Biochemist: The target is a glutaredoxin domain-containing protein from unclassified Candidatus Peregrinibacteria, or possibly one domain of it: MSIDLYTTPTCGYCKQLKAVLQEKKIAYVAHDVTTSEKDFNVMQEATNGGTSVPVTVIDKGTPKQQVAVGFDDAMALLKLS

The starting design is a helical minibinder of 80 residues: SSSSYSEEELRRFLRKHYRFMRLAQRRPEEAAEEYEREGFDVDEVLRVLEELKRKMPGFRDFFEDFERMVREVRERRRRS

This is the structural model for those sequences.
């Protein structure tokens, strides 16, 4: 299972989600969408133009890919709520 | 909330202006010089940014850096 987070530096819920994953020792990769147009575009495509961060992508690039938009949906998708 | 811009229009705006948003973050004077040469309708750009800031609060600082640069371009046009 892979976890990719699409975040911004000033996003409080992004920091909270990272802290939860670190505490639970769950591996993830974080992407700052304000410093990479490629990552911004990946986030936009995954969410069909979504307006919120964080965006959590599970099993990116596979048929089993799942996407959660926002902190609460990420917690639910990862079964941490 | 009501909006004068569709989701598709906002998405196109983001893709079209992303490079300048990034440049405004890093090099605001250079961004203003390059942006001024593009000839965008800066009053319309500022209206779209108002909508984007409301819809995308997690990007607030990113949009505000760009907004500041766009307002500088507007000021330069008023002086020239």
């Amino acid at each position: 299972m892979s976890i990719d987070l699409y975040t911004t530096p000033t996003c409080g819920y992004c920091k909270q989600l990272k802290a939860v994953l670190q505490e639970k020792k769950i591996a993830y990769v974080a992407h700052d969408v304000t410093t990479s147009e490629k990552d911004f575009n990946v986030m936009q495509e995954a969410t069909n133009g979504g307006t919120s961060v964080p965006v959590t992508v599970i099993d990116k690039g596979t048929p089993k890919q799942q996407v959660a938009v926002g902190f609460d949906d990420a917690m639910a998708l990862l079964k941490l709520s | 909330s009501s909006s004068s811009y569709s989701e598709e229009e906002l998405r196109r705006f983001l893709r079209k202006h992303y490079r300048f948003m990034r440049l405004a973050q890093r090099r605001p004077e250079e961004a203003a010089e390059e942006y001024e040469r593009e000839g965008f309708d800066v009053d319309e750009v500022l209206r779209v940014l108002e909508e984007l800031k409301r819809k995308m609060p997690g990007f607030r600082d990113f949009f505000e850096d760009f907004e500041r640069m766009v307002r500088e371009v507007r000021e330069r046009r008023r002086r020239s």

How does it sit?

Structural biologist: All structures and binding outcomes here are computed predictions, not experimental measurements. From the binder's first helix, Leu14 rests against target Phe40, and Arg22 against Thr35. Binder Tyr18 lies along Ser36, Glu37 and Phe40, hydrogen bonding to the backbone of Val33 and Ser36.

In a binder loop, Phe59 nestles among target Thr8, Val33, Phe40, Met43 and Val53, while Met56 meets Thr51. The backbones of binder Lys55 and Gly58 hydrogen bond to Thr51 and Thr8, respectively. From the fourth helix, Asp61 contacts target Thr10 and Phe62 contacts Thr34.

Biochemist: What does Leu14→Met + Phe59→Gln do?

Structural biologist: This mutant is predicted to bind much more weakly. It has no reliable placement on the target. Putting a polar amide into Phe59's largely hydrophobic pocket is plausibly costly, but the contact with target Phe40 at position 14 could suffer too.

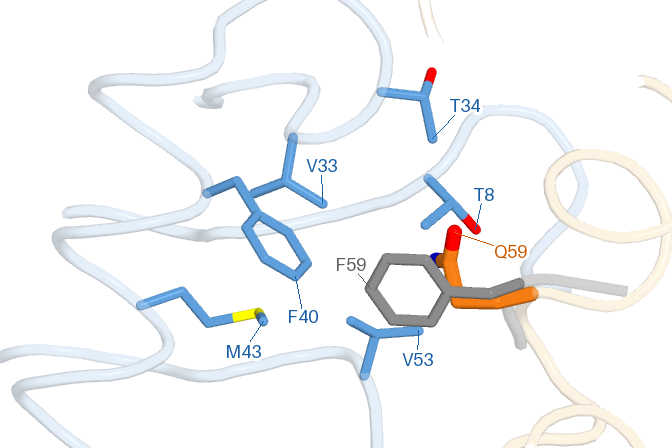
Phe59→Gln overlaid on the starting pose near target Val33, Phe40, Met43 and Val53, with the old side chain gray, the new one orange and target residues blue. Dashes in these pictures mark polar contacts in a single prediction; the text counts only contacts that most of the models share.

Biochemist: And Met56→Ile, in the loop?

Structural biologist: The predicted effect is strongly negative. Methionine lay against target Thr51, and with isoleucine the binder finds no convincing position. Both are hydrophobic, so I suspect shape: isoleucine is shorter and branches next to the backbone.

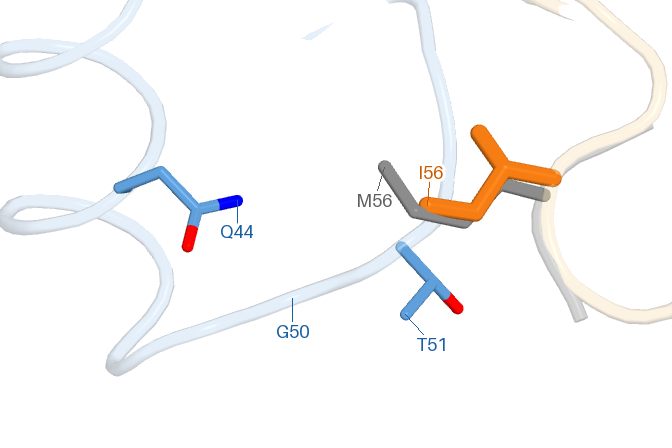
Met56→Ile with target Gln44, Gly50 and Thr51.

Biochemist: How about Arg11→Leu + Arg22→Asp, in the first helix?

Structural biologist: The pair is predicted to bind far more weakly. Arg11 grazed target Gln44, Asn48 and Gly49, and Arg22 leaned on Thr35; now the docking is uncertain. Losing two positive charges and adding a negative one may be unfavorable near target Glu37, though either mutation could be responsible.

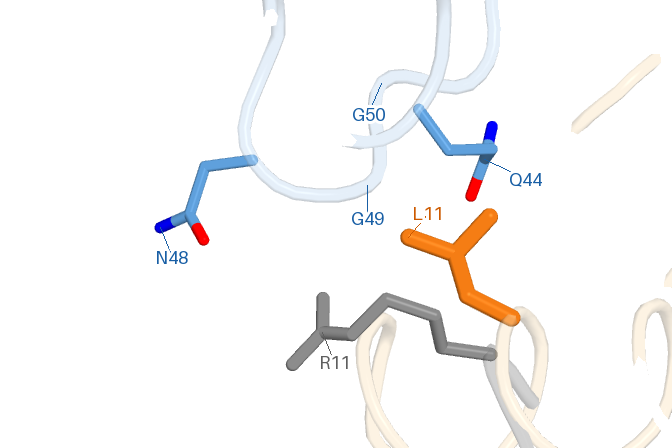
Arg11→Leu overlaid on the starting pose near target Gln44, Asn48 and Gly49.

Biochemist: What happens with Gln25→Arg + Phe62→Leu?

Structural biologist: It has a large negative predicted effect. No dependable arrangement of the complex emerges. Both original residues met target Thr34, Gln25 only lightly. A longer, charged side chain and the loss of a flat ring could each disturb the fit there.

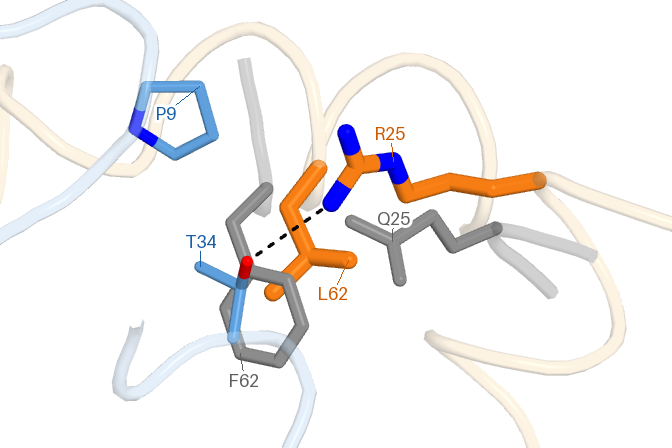
Phe62→Leu and Gln25→Arg with target Pro9 and Thr34.

Biochemist: What about Arg15→His + Lys55→Leu?

Structural biologist: This mutant is predicted to bind more tightly, and both mutations are carried forward. Arg15 only brushed target Glu37 and Asn41, whereas His15 hydrogen bonds to Asn41 and rests against Gln44. At position 55, the backbone hydrogen bond to Thr51 gives way to a faint contact. The compact, polar histidine may suit that helix surface, but I can't separate its contribution from leucine's.

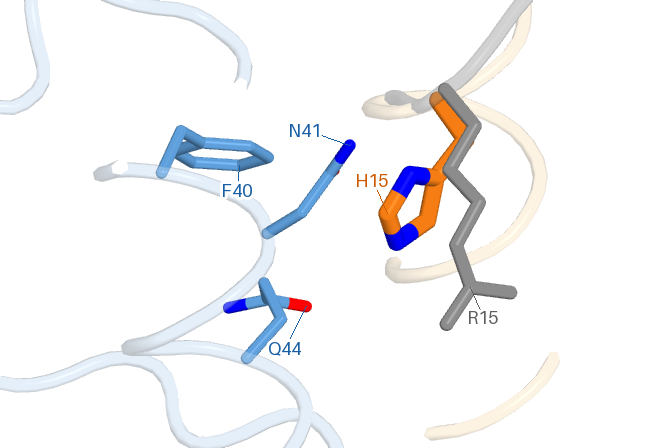
Arg15→His with target Phe40, Asn41 and Gln44.

Biochemist: On that design, what does Asp61→Gln do?

Structural biologist: The predicted effect is positive, making this the best design so far. Yet Gln61 only skims target Thr10, which aspartate pressed against. Binder His15 also loses its contact with Gln44, and Phe59 one with Thr34. The contacts don't explain the gain; perhaps a neutral side chain is easier than a carboxylate to shield from water here.

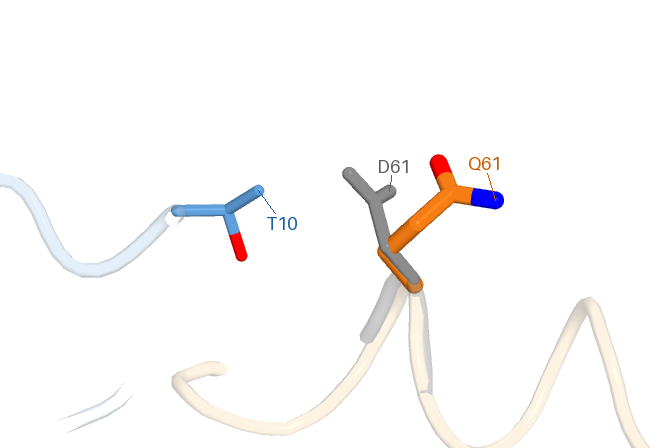
Asp61→Gln with target Thr10.

Biochemist: And Met56→Phe?

Structural biologist: Compared with the best design so far, it is predicted to bind much more weakly. The ring still meets target Thr51, and the backbone of binder Gly58 gains a hydrogen bond to Thr10, so no lost contact accounts for it. Taken with the isoleucine result, this suggests the site prefers a flexible, unbranched chain.

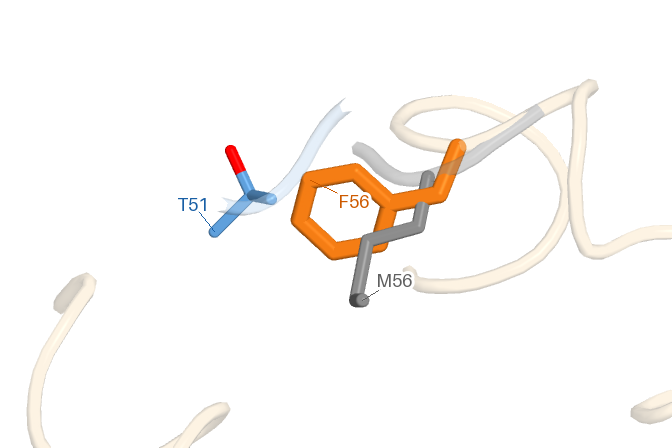
Met56→Phe with target Thr51.

Biochemist: How does Arg11→Ile + Phe62→Tyr fare?

Structural biologist: Its predicted effect is sharply negative. The binder's placement becomes unreliable. In the best design so far, Arg11 hydrogen bonds to the backbone of target Asn48, which isoleucine's side chain cannot do. Tyrosine also adds a hydroxyl to the ring beside Thr34. Either could matter.

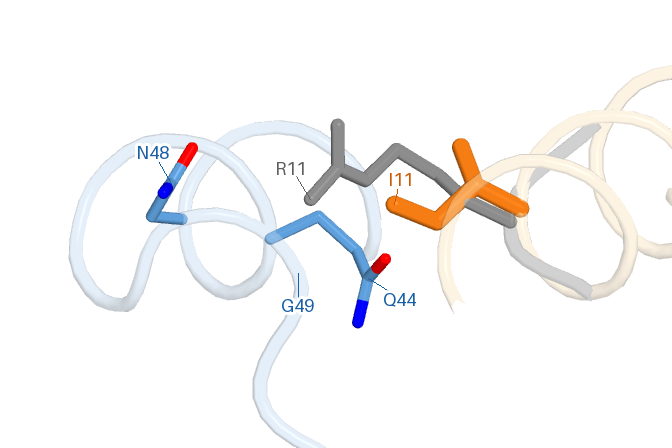
Arg11→Ile overlaid on the earlier design's pose near target Gln44, Asn48 and Gly49.

Biochemist: What about Leu14→Ile + Leu55→His?

Structural biologist: Predicted binding is about the same, and neither mutation is kept. Ile14 preserves the hydrophobic contact with target Phe40, while His55 loses leucine's slight touch on Thr51. Binder Arg11 gains contact with Gln44 and a hydrogen bond to the Gly49 backbone, to no evident net benefit.

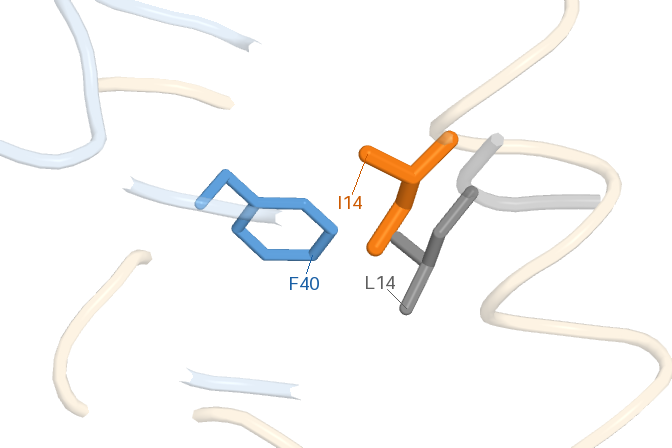
Leu14→Ile with target Phe40.

Biochemist: And Arg22→Asn + Gln25→Asn?

Structural biologist: That mutant is predicted to bind far more weakly. Arg22 lay against target Thr35 and hydrogen bonded to its backbone; Asn22 bonds to the Thr34 backbone instead. Asn25 loses glutamine's light contact with both threonines. Both side chains are shorter, so the helix may cover this target loop less well.

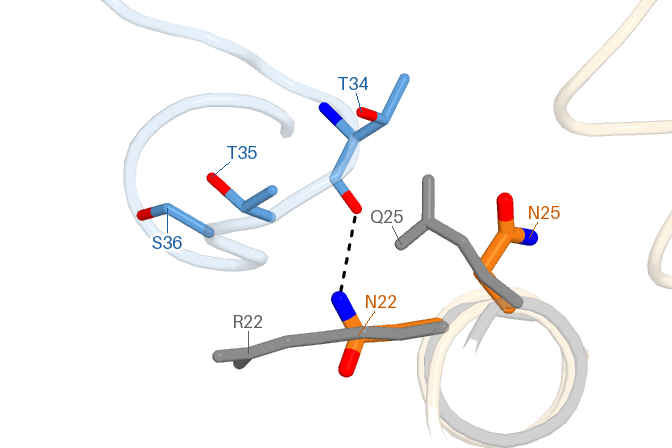
Arg22→Asn and Gln25→Asn with target Thr34, Thr35 and Ser36.

Biochemist: What does Leu14→Ile + Tyr18→Phe do?

Structural biologist: The pair is predicted to bind more tightly and becomes the best design so far. Ile14 stays against target Phe40. Without the hydroxyl, position 18 gives up its hydrogen bonds to the backbone of Val33, Ser36 and Glu37, but the ring keeps its other contacts and adds Thr34.

Nearby, binder His15 gains a hydrogen bond to Glu37, and Gln25 bonds to Thr34's side chain and backbone, while Arg22 loses its bond to the Thr35 backbone. The helix may settle better without the hydroxyl, although neither mutation appears alone to settle the credit.

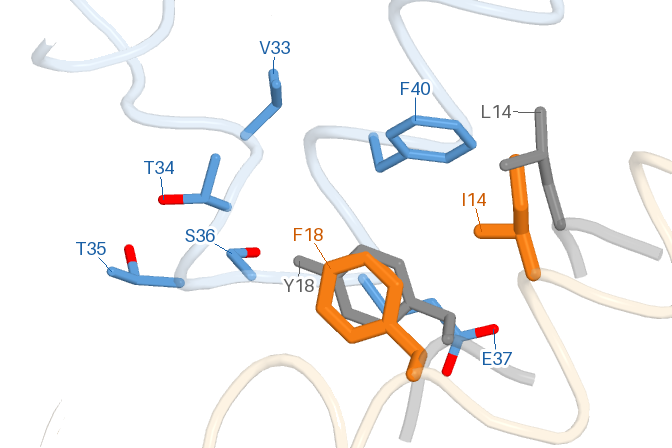
Tyr18→Phe and Leu14→Ile with target residues Val33 through Glu37 and Phe40.

Biochemist: What happens with Gln61→Asp on this design?

Structural biologist: The predicted effect is strongly negative. Gln61 sits against target Thr10 here, and aspartate keeps that contact and adds a hydrogen bond. Binder Arg22 regains its bond to the Thr35 backbone, while Gln25 loses its bond to the Thr34 backbone. Glutamine is again favored, perhaps because a hydrogen bond doesn't repay the cost of partly burying a charge.

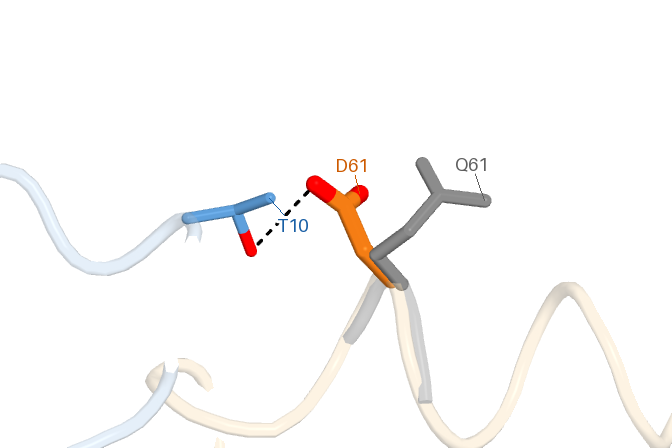
Gln61→Asp with target Thr10.

Biochemist: And Ser4→Asn + Val45→Ala?

Structural biologist: Predicted binding is essentially unchanged, so the pair isn't retained. Position 4, near the binder's amino terminus, and position 45, in its third helix, make no lasting contact with the target before or after.

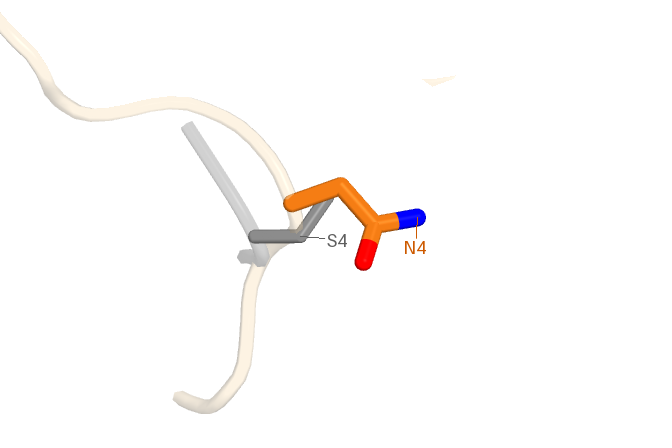
Ser4→Asn, with no target residue close enough to be drawn.

Biochemist: How about Glu7→Gln + Arg22→Pro?

Structural biologist: This one is predicted to bind much more weakly. Gln7 grazes target Asn48 and Gly49 as glutamate did, but Pro22 only brushes Thr34 and Thr35. Binder Gln25 loses its hydrogen bonds to Thr34. In the loop, Gly58 trades its bond to Thr8 for one to the Thr51 backbone, and Phe59 gains contact with Thr51. Proline lacks the backbone NH a helix uses, so distortion is plausible, though Gln7 may contribute.

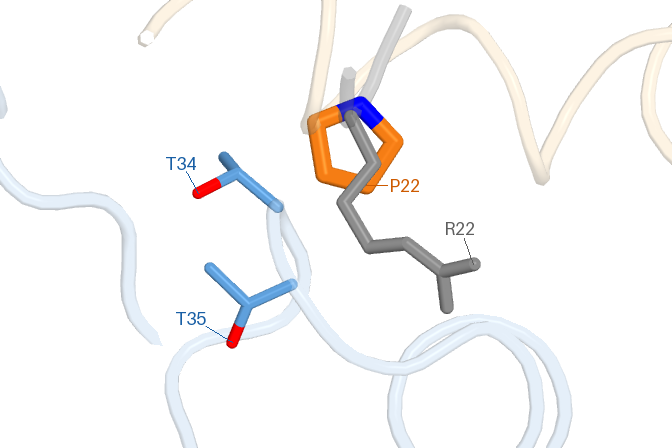
Arg22→Pro with target Thr34 and Thr35.

Biochemist: What about Arg26→Glu + Gln61→Asp?

Structural biologist: The predicted effect is negative. Position 26 has no persistent target contact with either residue, and Asp61 again adds a hydrogen bond to target Thr10. Aspartate alone was unfavorable, so it probably drives the loss. The contacts don't show why this drop is smaller.

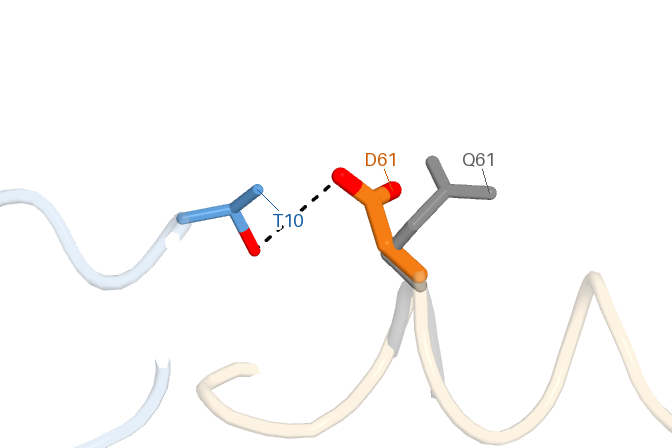
Gln61→Asp with target Thr10.

Biochemist: And Phe62→Ser?

Structural biologist: It is predicted to bind far more weakly. Serine still meets target Thr34, but binder Gln25 loses its hydrogen bonds to that residue. Binder Met56 also loses contact with target Phe40, which His15 now touches. I infer that the ring helps support the surrounding interface, a role too large for serine.

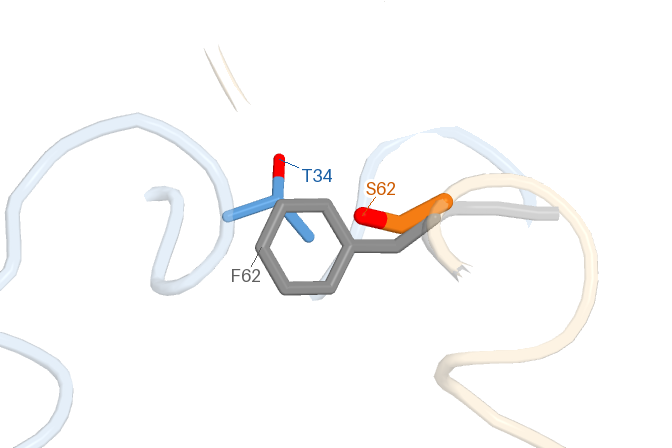
Phe62→Ser with target Thr34.

Biochemist: What does Asp43→Glu do, in the binder's third helix?

Structural biologist: The predicted effect is neutral, and aspartate stays. The side chain lengthens but keeps its charge, and neither version engages the target steadily.

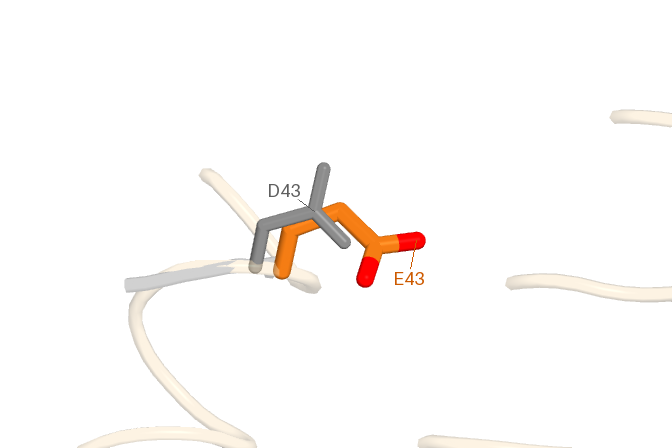
Asp43→Glu, with no target residue close enough to be drawn.

Biochemist: And Ser2→Asn + Glu29→Arg?

Structural biologist: Predicted binding hardly changes, and neither is adopted. Position 2, in the binder's terminal tail, and position 29, in its second helix, form no stable target contact either way, which may be why even a charge reversal is tolerated.

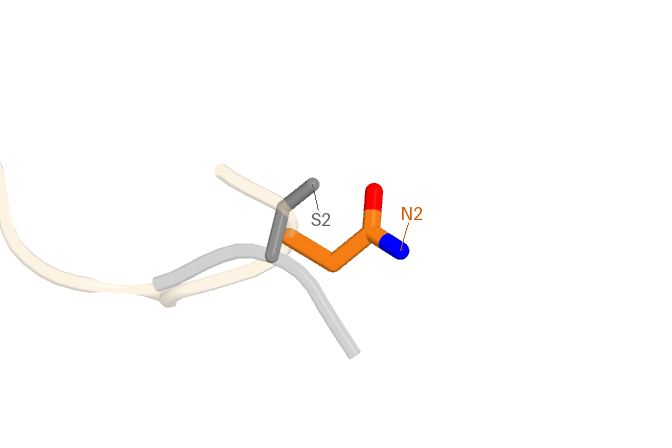
Ser2→Asn, with no target residue close enough to be drawn.

Biochemist: Which design comes out best overall?

Structural biologist: The one carrying Leu14→Ile + Arg15→His + Tyr18→Phe + Lys55→Leu + Asp61→Gln. It is predicted to bind much more tightly than the start, with a confidently modelled interface. Its sequence is: SSSSYSEEELRRFIHKHFRFMRLAQRRPEEAAEEYEREGFDVDEVLRVLEELKRLMPGFRQFFEDFERMVREVRERRRRS

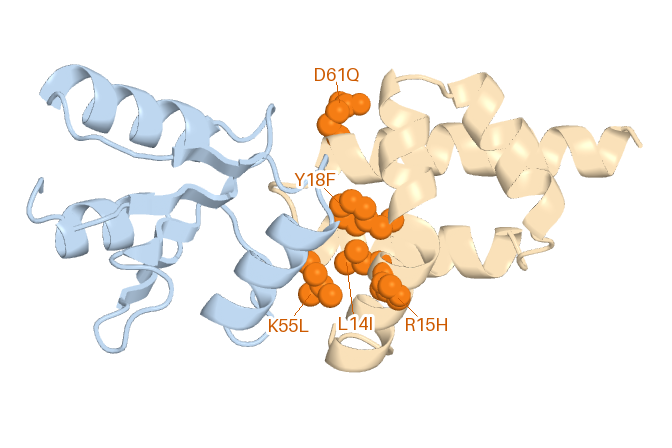
The whole final complex, with the target pale blue, the binder pale orange and side chains that differ from the start as orange spheres.

Biochemist: So what does this target want from a binder?

Structural biologist: The predictions favor hydrophobic cover around target Phe40, from binder Ile14, Phe18, Met56 and Phe59, with Phe59 also reaching Val33, Met43 and Val53. The clearest preferences come from single mutations: flexible methionine at 56 over isoleucine or phenylalanine, a large ring at 62 over serine beside target Thr34, and neutral glutamine at 61 over aspartate beside Thr10.

Around that core, the favored design has His15 hydrogen bonding to target Glu37, Gln25 to Thr34, and the Gly58 backbone to Thr8, with the long Arg22 against Thr35. Evidence from paired mutations is less certain, but it argues against a polar residue at 59, a hydrophobic one at 11, and a short side chain or proline at 22. Mutations confined to positions away from the interface make little predicted difference, and an extra hydrogen bond is no guarantee of tighter predicted binding.